# Substitutions in a minibinder against the RecR Toprim domain

The target was the Toprim domain of recombination protein RecR from Flavobacterium johnsoniae.

Target sequence: QTICVVEDIRDVMAIENTGQYKGIYHVLGGKISPIEGVGPSQLNISSLVEKVKSGKVVEIIFALSSTMEGDTTNFYIYKQIAESEIIISTIARGIS

Starting binder sequence: MTREEIIARYERIKREIPIRFKEYQQEIKANGDIYRAGGKSGALTPAGFKRRMDALKLQATLIKQETIHQFKQNEIDFKEALAAQ

Predicted structure:
């Protein structure tokens, strides 16, 4: 299973409109944001980590914004799943 | 890649990592200053201030950990590229 991780449903629509991704999505519901006072417990991160640790996921694609808040969210999730034997890639930063 | 290209890439990445870290730290400091001022003036409630500062502290921690990771990964990549010569 390949899961594309996005911030919100609008990102799903944008990626679907390319016609190039055929896997499923995981929608976080936002990003870790000091400006808005949003921490990880308010996002759908734990359910993603559980999916990864279940052993059904072979690849995670991060499609988060390339801002400092997107980077923060990416780094947080990565640290939760780094010991899992999955392929991790990122498309928000120069995947062509 | 030639040996010279491998060395040049290693040195470039090694220089770039602390530059990006400094940029992150400047933004974190600026945001922290704004939130502290808002807390003192009453523009932020105590709860609003705490939530913003908690998220900012987590962000700073993750960026520091990632910076350390990037230095280590660059060393590994360099050694592997040289060994593949």
């Amino acid at each position: 299973q390949t899961i594309c991780v996005v911030e919100d449903i609008r990102d799903v629509m944008a990626i679907e409109n390319t016609g190039q991704y055929k896997g499923i999505y995981h929608v976080l519901g936002g990003k870790i944001s000091p400006i808005e006072g949003v921490g990880p417990s308010q996002l759908n991160i734990s359910s993603l980590v559980e999916k990864v640790k279940s052993g059904k996921v072979v690849e995670i694609i991060f499609a988060l914004s390339s801002t400092m808040e997107g980077d923060t969210t990416n780094f947080y999730i990565y640290k939760q799943i780094a010991e899992s034997e999955i392929i991790i890639s990122t498309i928000a930063r120069g995947i062509s | 890649m030639t040996r010279e290209e491998i060395i040049a890439r290693y040195e470039r990445i090694k220089r770039e990592i602390p530059i990006r870290f400094k940029e992150y730290q400047q933004e974190i400091k600026a945001n922290g200053d704004i939130y502290r001022a808002g807390g003192k003036s009453g523009a932020l409630t105590p709860a609003g201030f705490k939530r913003r500062m908690d998220a900012l502290k987590l962000q700073a921690t993750l960026i520091k950990q990632e910076t350390i990771h990037q230095f280590k990964q660059n060393e590994i990549d360099f050694k592997e590229a040289l060994a593949a010569q």

All structures and outcomes here were computed, so the rankings reflect predicted interfaces rather than measured affinities.

## A55L and E66M

The first trial combined A55L and E66M, and the variant underperformed the starting design in silico. On the binder's second helix, Ala55 had rested against target Pro34, and Glu66 against target Phe75. Leucine may have crowded the proline, but the variant could not be placed reliably, leaving the cause uncertain.

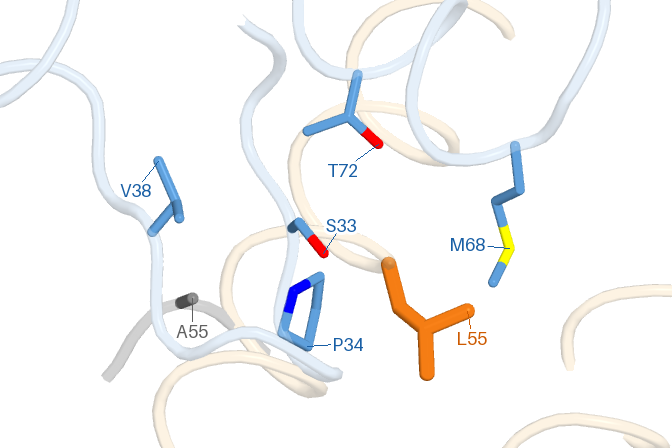
A55L overlaid on the earlier pose near target Pro34 and Val38, with the old side chain gray, the new one orange and target residues blue. Throughout, dashed lines are the polar contacts of just the one model drawn; the text follows the consensus of the predictions, so the two can differ.

## E27M and I63M

With E27M and I63M, the design was predicted to bind worse than the start. Binder Glu27, on the first helix, and Ile63, on the second, had both touched target Met68. Methionines could in principle suit that nonpolar neighbour, but no dependable binding geometry emerged.

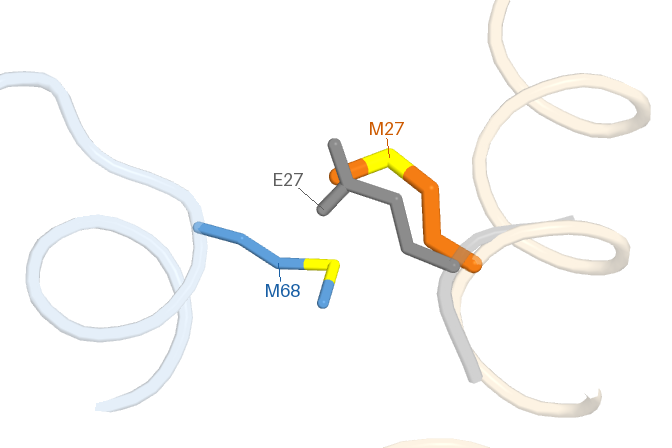
E27M overlaid on the earlier pose beside target Met68.

## A55S and L58Y

Pairing A55S with L58Y also worsened predicted binding. Binder Leu58 had nestled among target Ile32, Pro40 and Tyr76, while Ala55 met target Pro34. Added hydroxyl groups and a larger ring may have suited this mostly nonpolar patch poorly, although the new contacts could not be established.

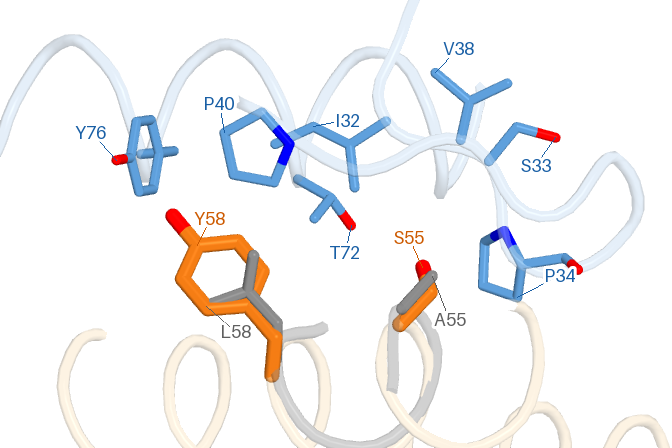
L58Y and A55S overlaid on the earlier pose near target Ile32, Pro34, Pro40 and Tyr76.

## Y24A and Q65F

The variant carrying Y24A and Q65F underperformed in silico. Binder Tyr24 had touched target Met68 and hydrogen-bonded to Asp71, while binder Gln65 had hydrogen-bonded to target Lys79. Neither new side chain could form such bonds, a plausible cost, though the modelled complex was too uncertain to confirm it.

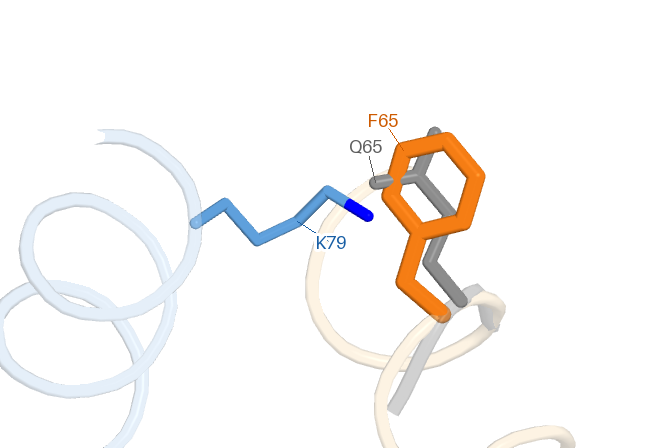
Q65F overlaid on the earlier pose beside target Lys79.

## E27Y and Q59R

E27Y with Q59R was predicted to bind worse than the start. Binder Gln59 had sat among target Pro34, Met68 and Thr72, hydrogen-bonding to the threonine, and binder Glu27 had flanked the same methionine. Both replacements were larger and may have crowded this region, but no trustworthy arrangement was obtained.

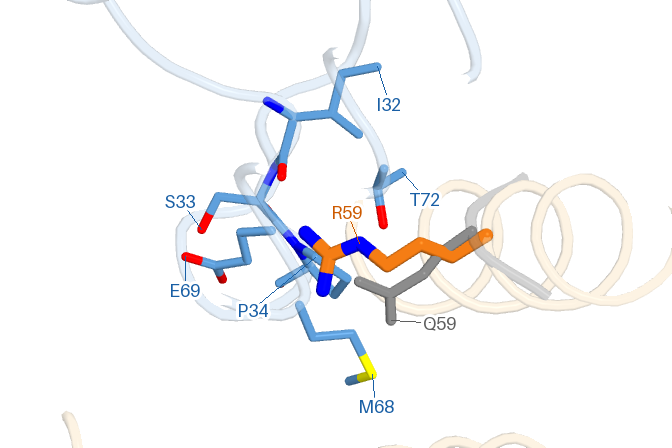
Q59R overlaid on the earlier pose among target Pro34, Met68, Glu69 and Thr72.

## R51N and Q59Y

Introducing R51N and Q59Y gave a design that underperformed in silico. Binder Arg51 had reached target loop residue Gly37. Asparagine offered less reach, and tyrosine demanded more room than Gln59 had occupied beside target Thr72. With the binder's placement uncertain, neither explanation could be favored.

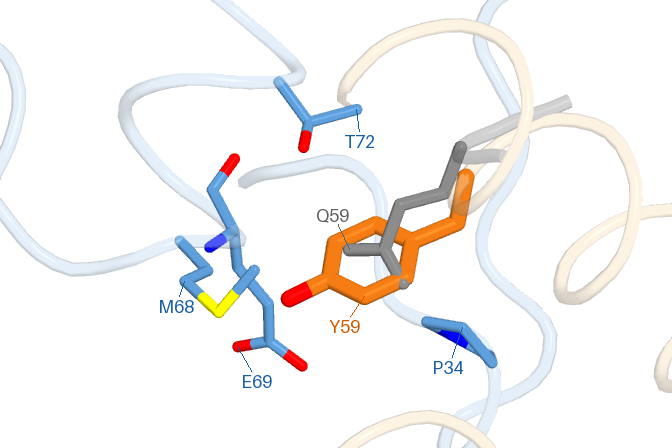
Q59Y with target Pro34, Met68, Glu69 and Thr72.

## Q59A and E66M

Q59A and E66M together led to worse predicted binding. Alanine removed the amide that had bonded to target Thr72, while methionine removed a charge beside target Phe75. The variant had no well-defined position on the target, and the two effects could not be separated.

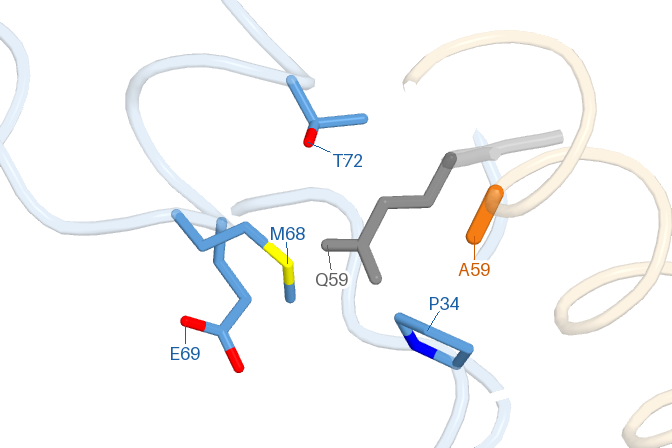
Q59A with target Pro34, Met68 and Thr72.

## Q59I and Q65I

The substitutions Q59I and Q65I underperformed in silico. The binder's glutamines had hydrogen-bonded to target Thr72 and Lys79, respectively. Branched, nonpolar isoleucines could not replace those bonds, which may have mattered, though their own contacts remained unresolved.

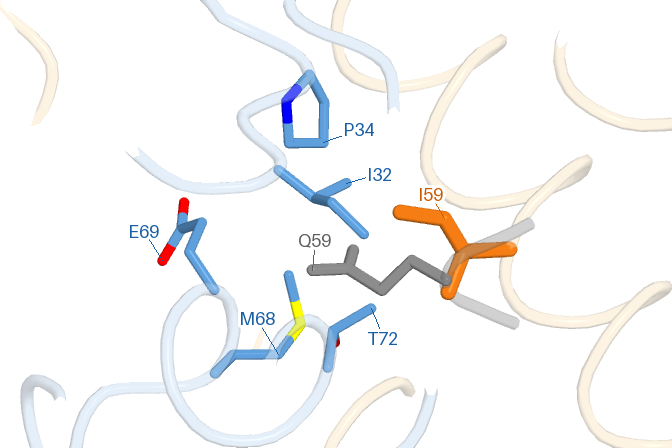
Q59I with target Ile32, Pro34, Met68 and Thr72.

## I28V and R52V

After I28V and R52V, the design was predicted to bind worse, and the start remained the running best. Binder Ile28 had touched target Met68, while binder Arg52 had lain against target Pro34 and hydrogen-bonded to the Ile35 backbone. Valine shortened both side chains and removed that donor, perhaps loosening the fit, but no reliable complex was available to inspect.

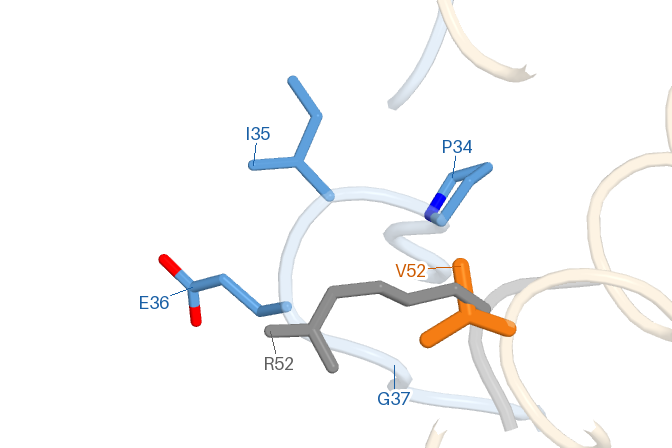
R52V overlaid on the earlier pose near target Pro34, Ile35, Glu36 and Gly37.

## E27Q and E66L

The combination of E27Q and E66L outperformed the start in silico by a large margin and became the running best. Binder Gln27 retained the contact with target Met68, and Leu66 touched target Asp71 as well as Phe75. Binder Tyr24, Leu62 and Gln65 gained packing against target Asp71, Thr72 and Phe75, respectively, although Gln59 lost its hydrogen bond to target Thr72.

Both substitutions removed negative charge facing a target helix that carries Glu69 and Asp71, and leucine offered the phenylalanine ring a nonpolar partner. Either effect could have contributed, since neither substitution was tested alone.

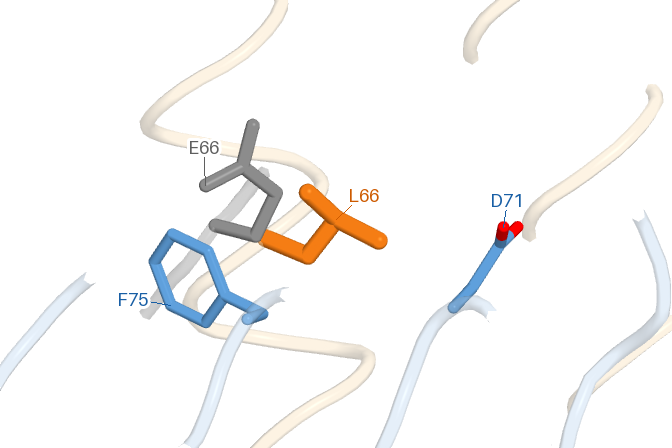
E66L with target Asp71 and Phe75.

## Y35L and R51K

Adding Y35L and R51K produced a design predicted to bind far better still, and both were carried forward in the running best. Binder Tyr35 had touched target Pro34 and Ile35 and hydrogen-bonded to the latter's backbone. Leu35 kept only the packing against that isoleucine, which binder Asn31 and Ile34 now also met. Binder Lys51 settled against target Gly37, which Arg51 had only grazed in the preceding design, and binder Arg52 joined it there.

Closer packing around this stretch of the target may have outweighed the lost hydrogen bond, though the gain belonged to the pair.

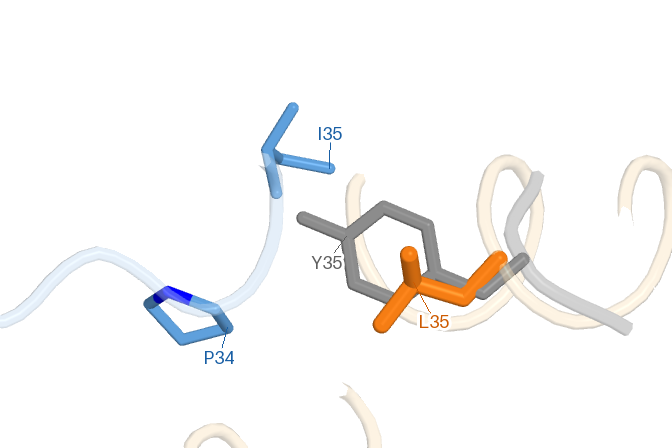
Y35L with target Pro34 and Ile35.

## Y24L and Q59Y

Y24L with Q59Y greatly underperformed the running best in silico. Binder Tyr24 had contacted target Thr67, Met68 and Asp71, hydrogen-bonding to the aspartate, whereas leucine reached only Met68. Binder Tyr59 bonded to the backbone of target Ile32 and Ser33, replacing the bond to Thr72 that Gln59 had regained in the running best.

Binder Ile28 and Ile63 also lost target Met68, and Leu66 lost target Asp71. The bulky new ring may have displaced its neighbours, but removing Tyr24 was an equally plausible cause.

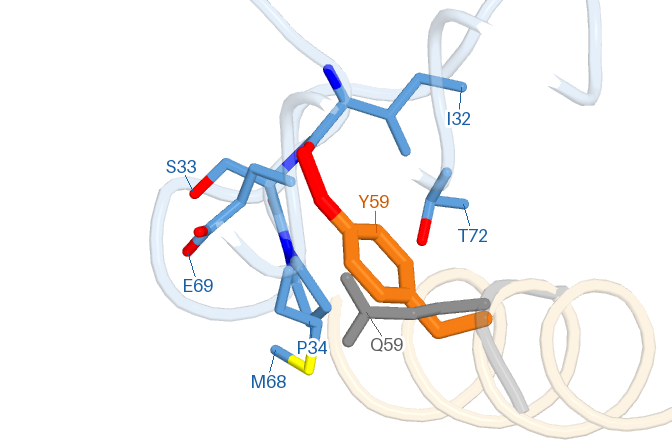
Q59Y with target Ile32, Ser33, Pro34, Met68 and Thr72.

## N31V and Q59M

N31V and Q59M left predicted binding about the same and were not retained. Binder Val31 touched target Ile35, as asparagine had. Met59 preserved the packing against target Pro34, Met68 and Thr72 and added Glu69, without the hydrogen bond. Binder Arg20 lost its salt bridge to target Asp71, so added nonpolar contact may have offset the polar losses.

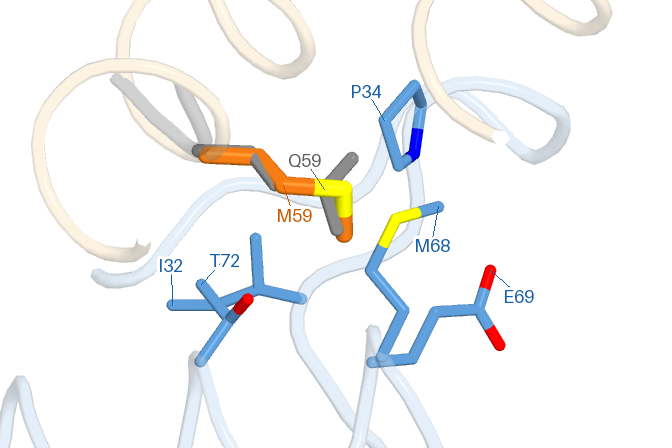
Q59M with target Pro34, Met68, Glu69 and Thr72.

## A55I and I63V

The A55I and I63V variant performed on a par with the running best in silico and did not replace it. Binder Ile55 extended beyond target Pro34 to Gly37, Val38 and Gly39, while Val63 still met target Met68. Binder Lys51 gained a hydrogen bond to the target's Gly37 backbone, but Leu66 lost target Asp71. Broader coverage of the loop brought no net predicted benefit.

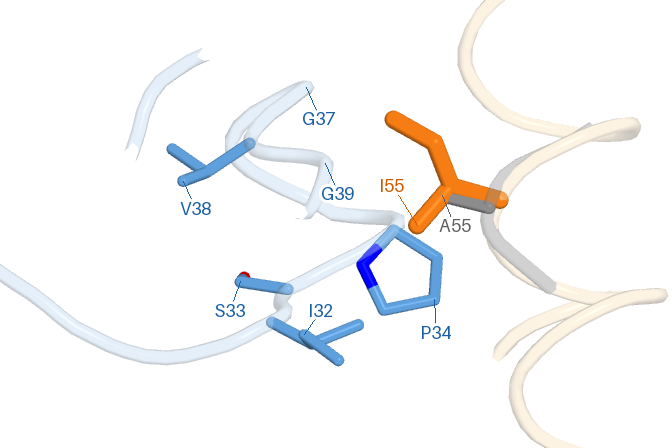
A55I with target Pro34, Gly37, Val38 and Gly39.

## N31Q and Q59T

With N31Q and Q59T, predicted binding was essentially unchanged, and the running best stood. Binder Gln31 remained against target Ile35, which binder Arg52 gained and Leu35 lost as a contact. Thr59 kept target Met68 and Thr72 but gave up Pro34 and the hydrogen bond, suggesting that the bond was dispensable in this background.

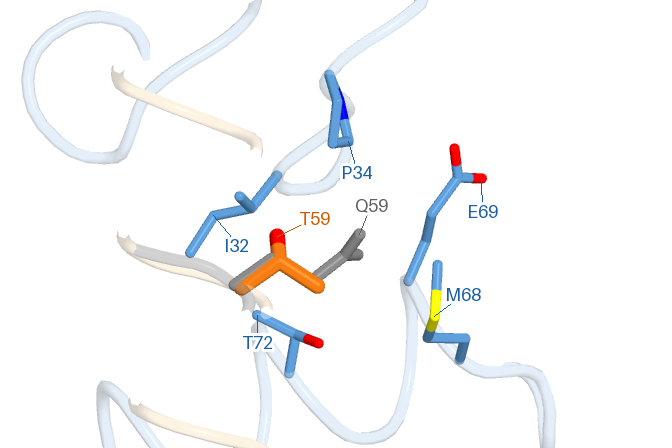
Q59T with target Pro34, Met68 and Thr72.

## E11R and N31I

E11R and N31I made no appreciable difference in silico and were set aside. Binder position 11 had no persistent contact with the target with either charge. Ile31 met target Ile35 while binder Leu35 lost it, so one nonpolar contact may simply have replaced another.

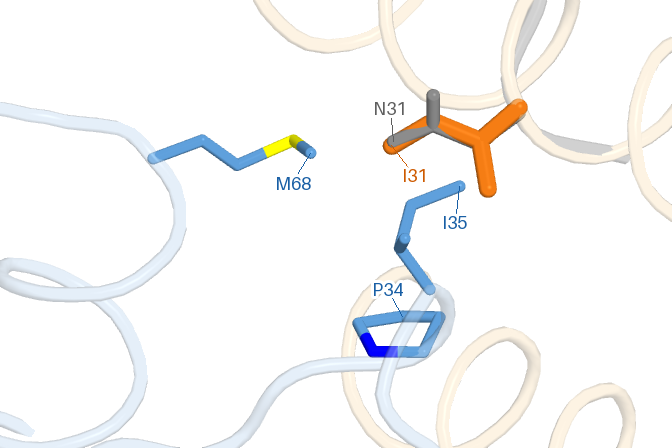
N31I with target Pro34, Ile35 and Met68.

## A55E and Q59R

The design bearing A55E and Q59R was predicted to bind far worse than the running best. Binder Glu55 exchanged alanine's contact with target Pro34 for packing and a backbone hydrogen bond at Gly39. Arg59 lost the bond to target Thr72 but bonded to the Ile32 backbone and formed a salt bridge with Glu69. Binder Lys51 added hydrogen bonds to target Gly37 and Gln42.

These contacts alone did not explain the decline. Drawing charged groups out of water onto a partly nonpolar surface may have cost more than the new bonds returned.

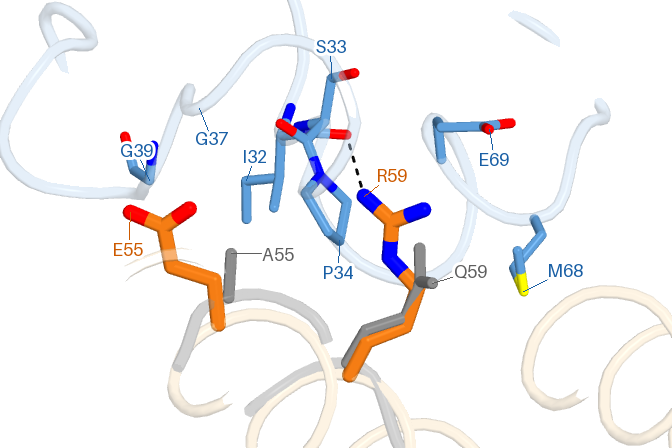
Q59R and A55E with target Ile32, Pro34, Gly39 and Glu69.

## Q59A and L66M

Q59A with L66M roughly matched the running best in silico and was not adopted. Binder Ala59 only brushed target Pro34 and Thr72, while Met66 preserved the contacts with target Asp71 and Phe75. Binder Ala55 lost target Pro34, but Arg52 gained target Ile35 and Glu36, and Ile63 gained target Thr72, perhaps in compensation. Ala59 and Met66 had underperformed together in the starting background, so tolerance of them apparently depended on the rest of the interface.

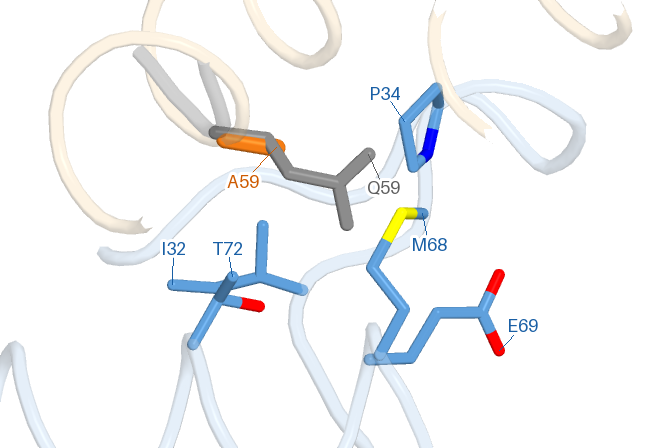
Q59A with target Ile32, Pro34, Met68 and Thr72.

## E27Q, Y35L, R51K and E66L

The overall best design carried E27Q, Y35L, R51K and E66L. It was predicted to bind far better than the start, with a confidently modelled interface.

Final binder sequence: MTREEIIARYERIKREIPIRFKEYQQQIKANGDILRAGGKSGALTPAGFKKRMDALKLQATLIKQLTIHQFKQNEIDFKEALAAQ

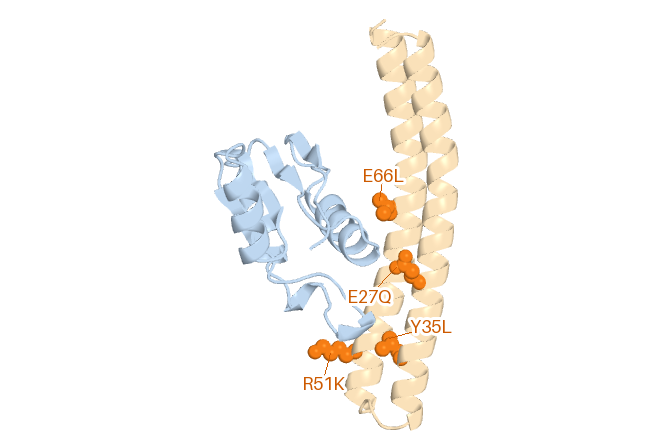
The whole final complex, with the target pale blue, the binder pale orange and side chains differing from the start as orange spheres.

The predictions favored a binder that covered both the target's Pro34 to Gly37 stretch and its helix from Met68 to Lys79. At the former, they preferred aliphatic Leu35 together with Lys51 on the binder, supported by Asn31, Ile34, Ala55, Leu56 and the backbone hydrogen bond from Arg52. Along the helix, they preferred neutral Gln27 and nonpolar Leu66 to a pair of glutamates. Binder Tyr24, Ile28 and Ile63 surrounded target Met68, Leu58 and Leu62 covered target Pro40, Thr72 and Tyr76, and His69 met target Phay75's neighbour Tyr78 as well as Phe75 itself. Binder Arg20 and Tyr24 supplied polar partners for target Asp71, as Gln65 did for target Lys79.

In the improved binder, position 31 tolerated several uncharged residues, position 55 accepted isoleucine, and position 59 accepted methionine, threonine or alanine. The predictions disfavored variants with tyrosine or arginine at 59, serine, glutamate or leucine at 55, or a replacement for Tyr24, although each of these cautions rested on paired substitutions.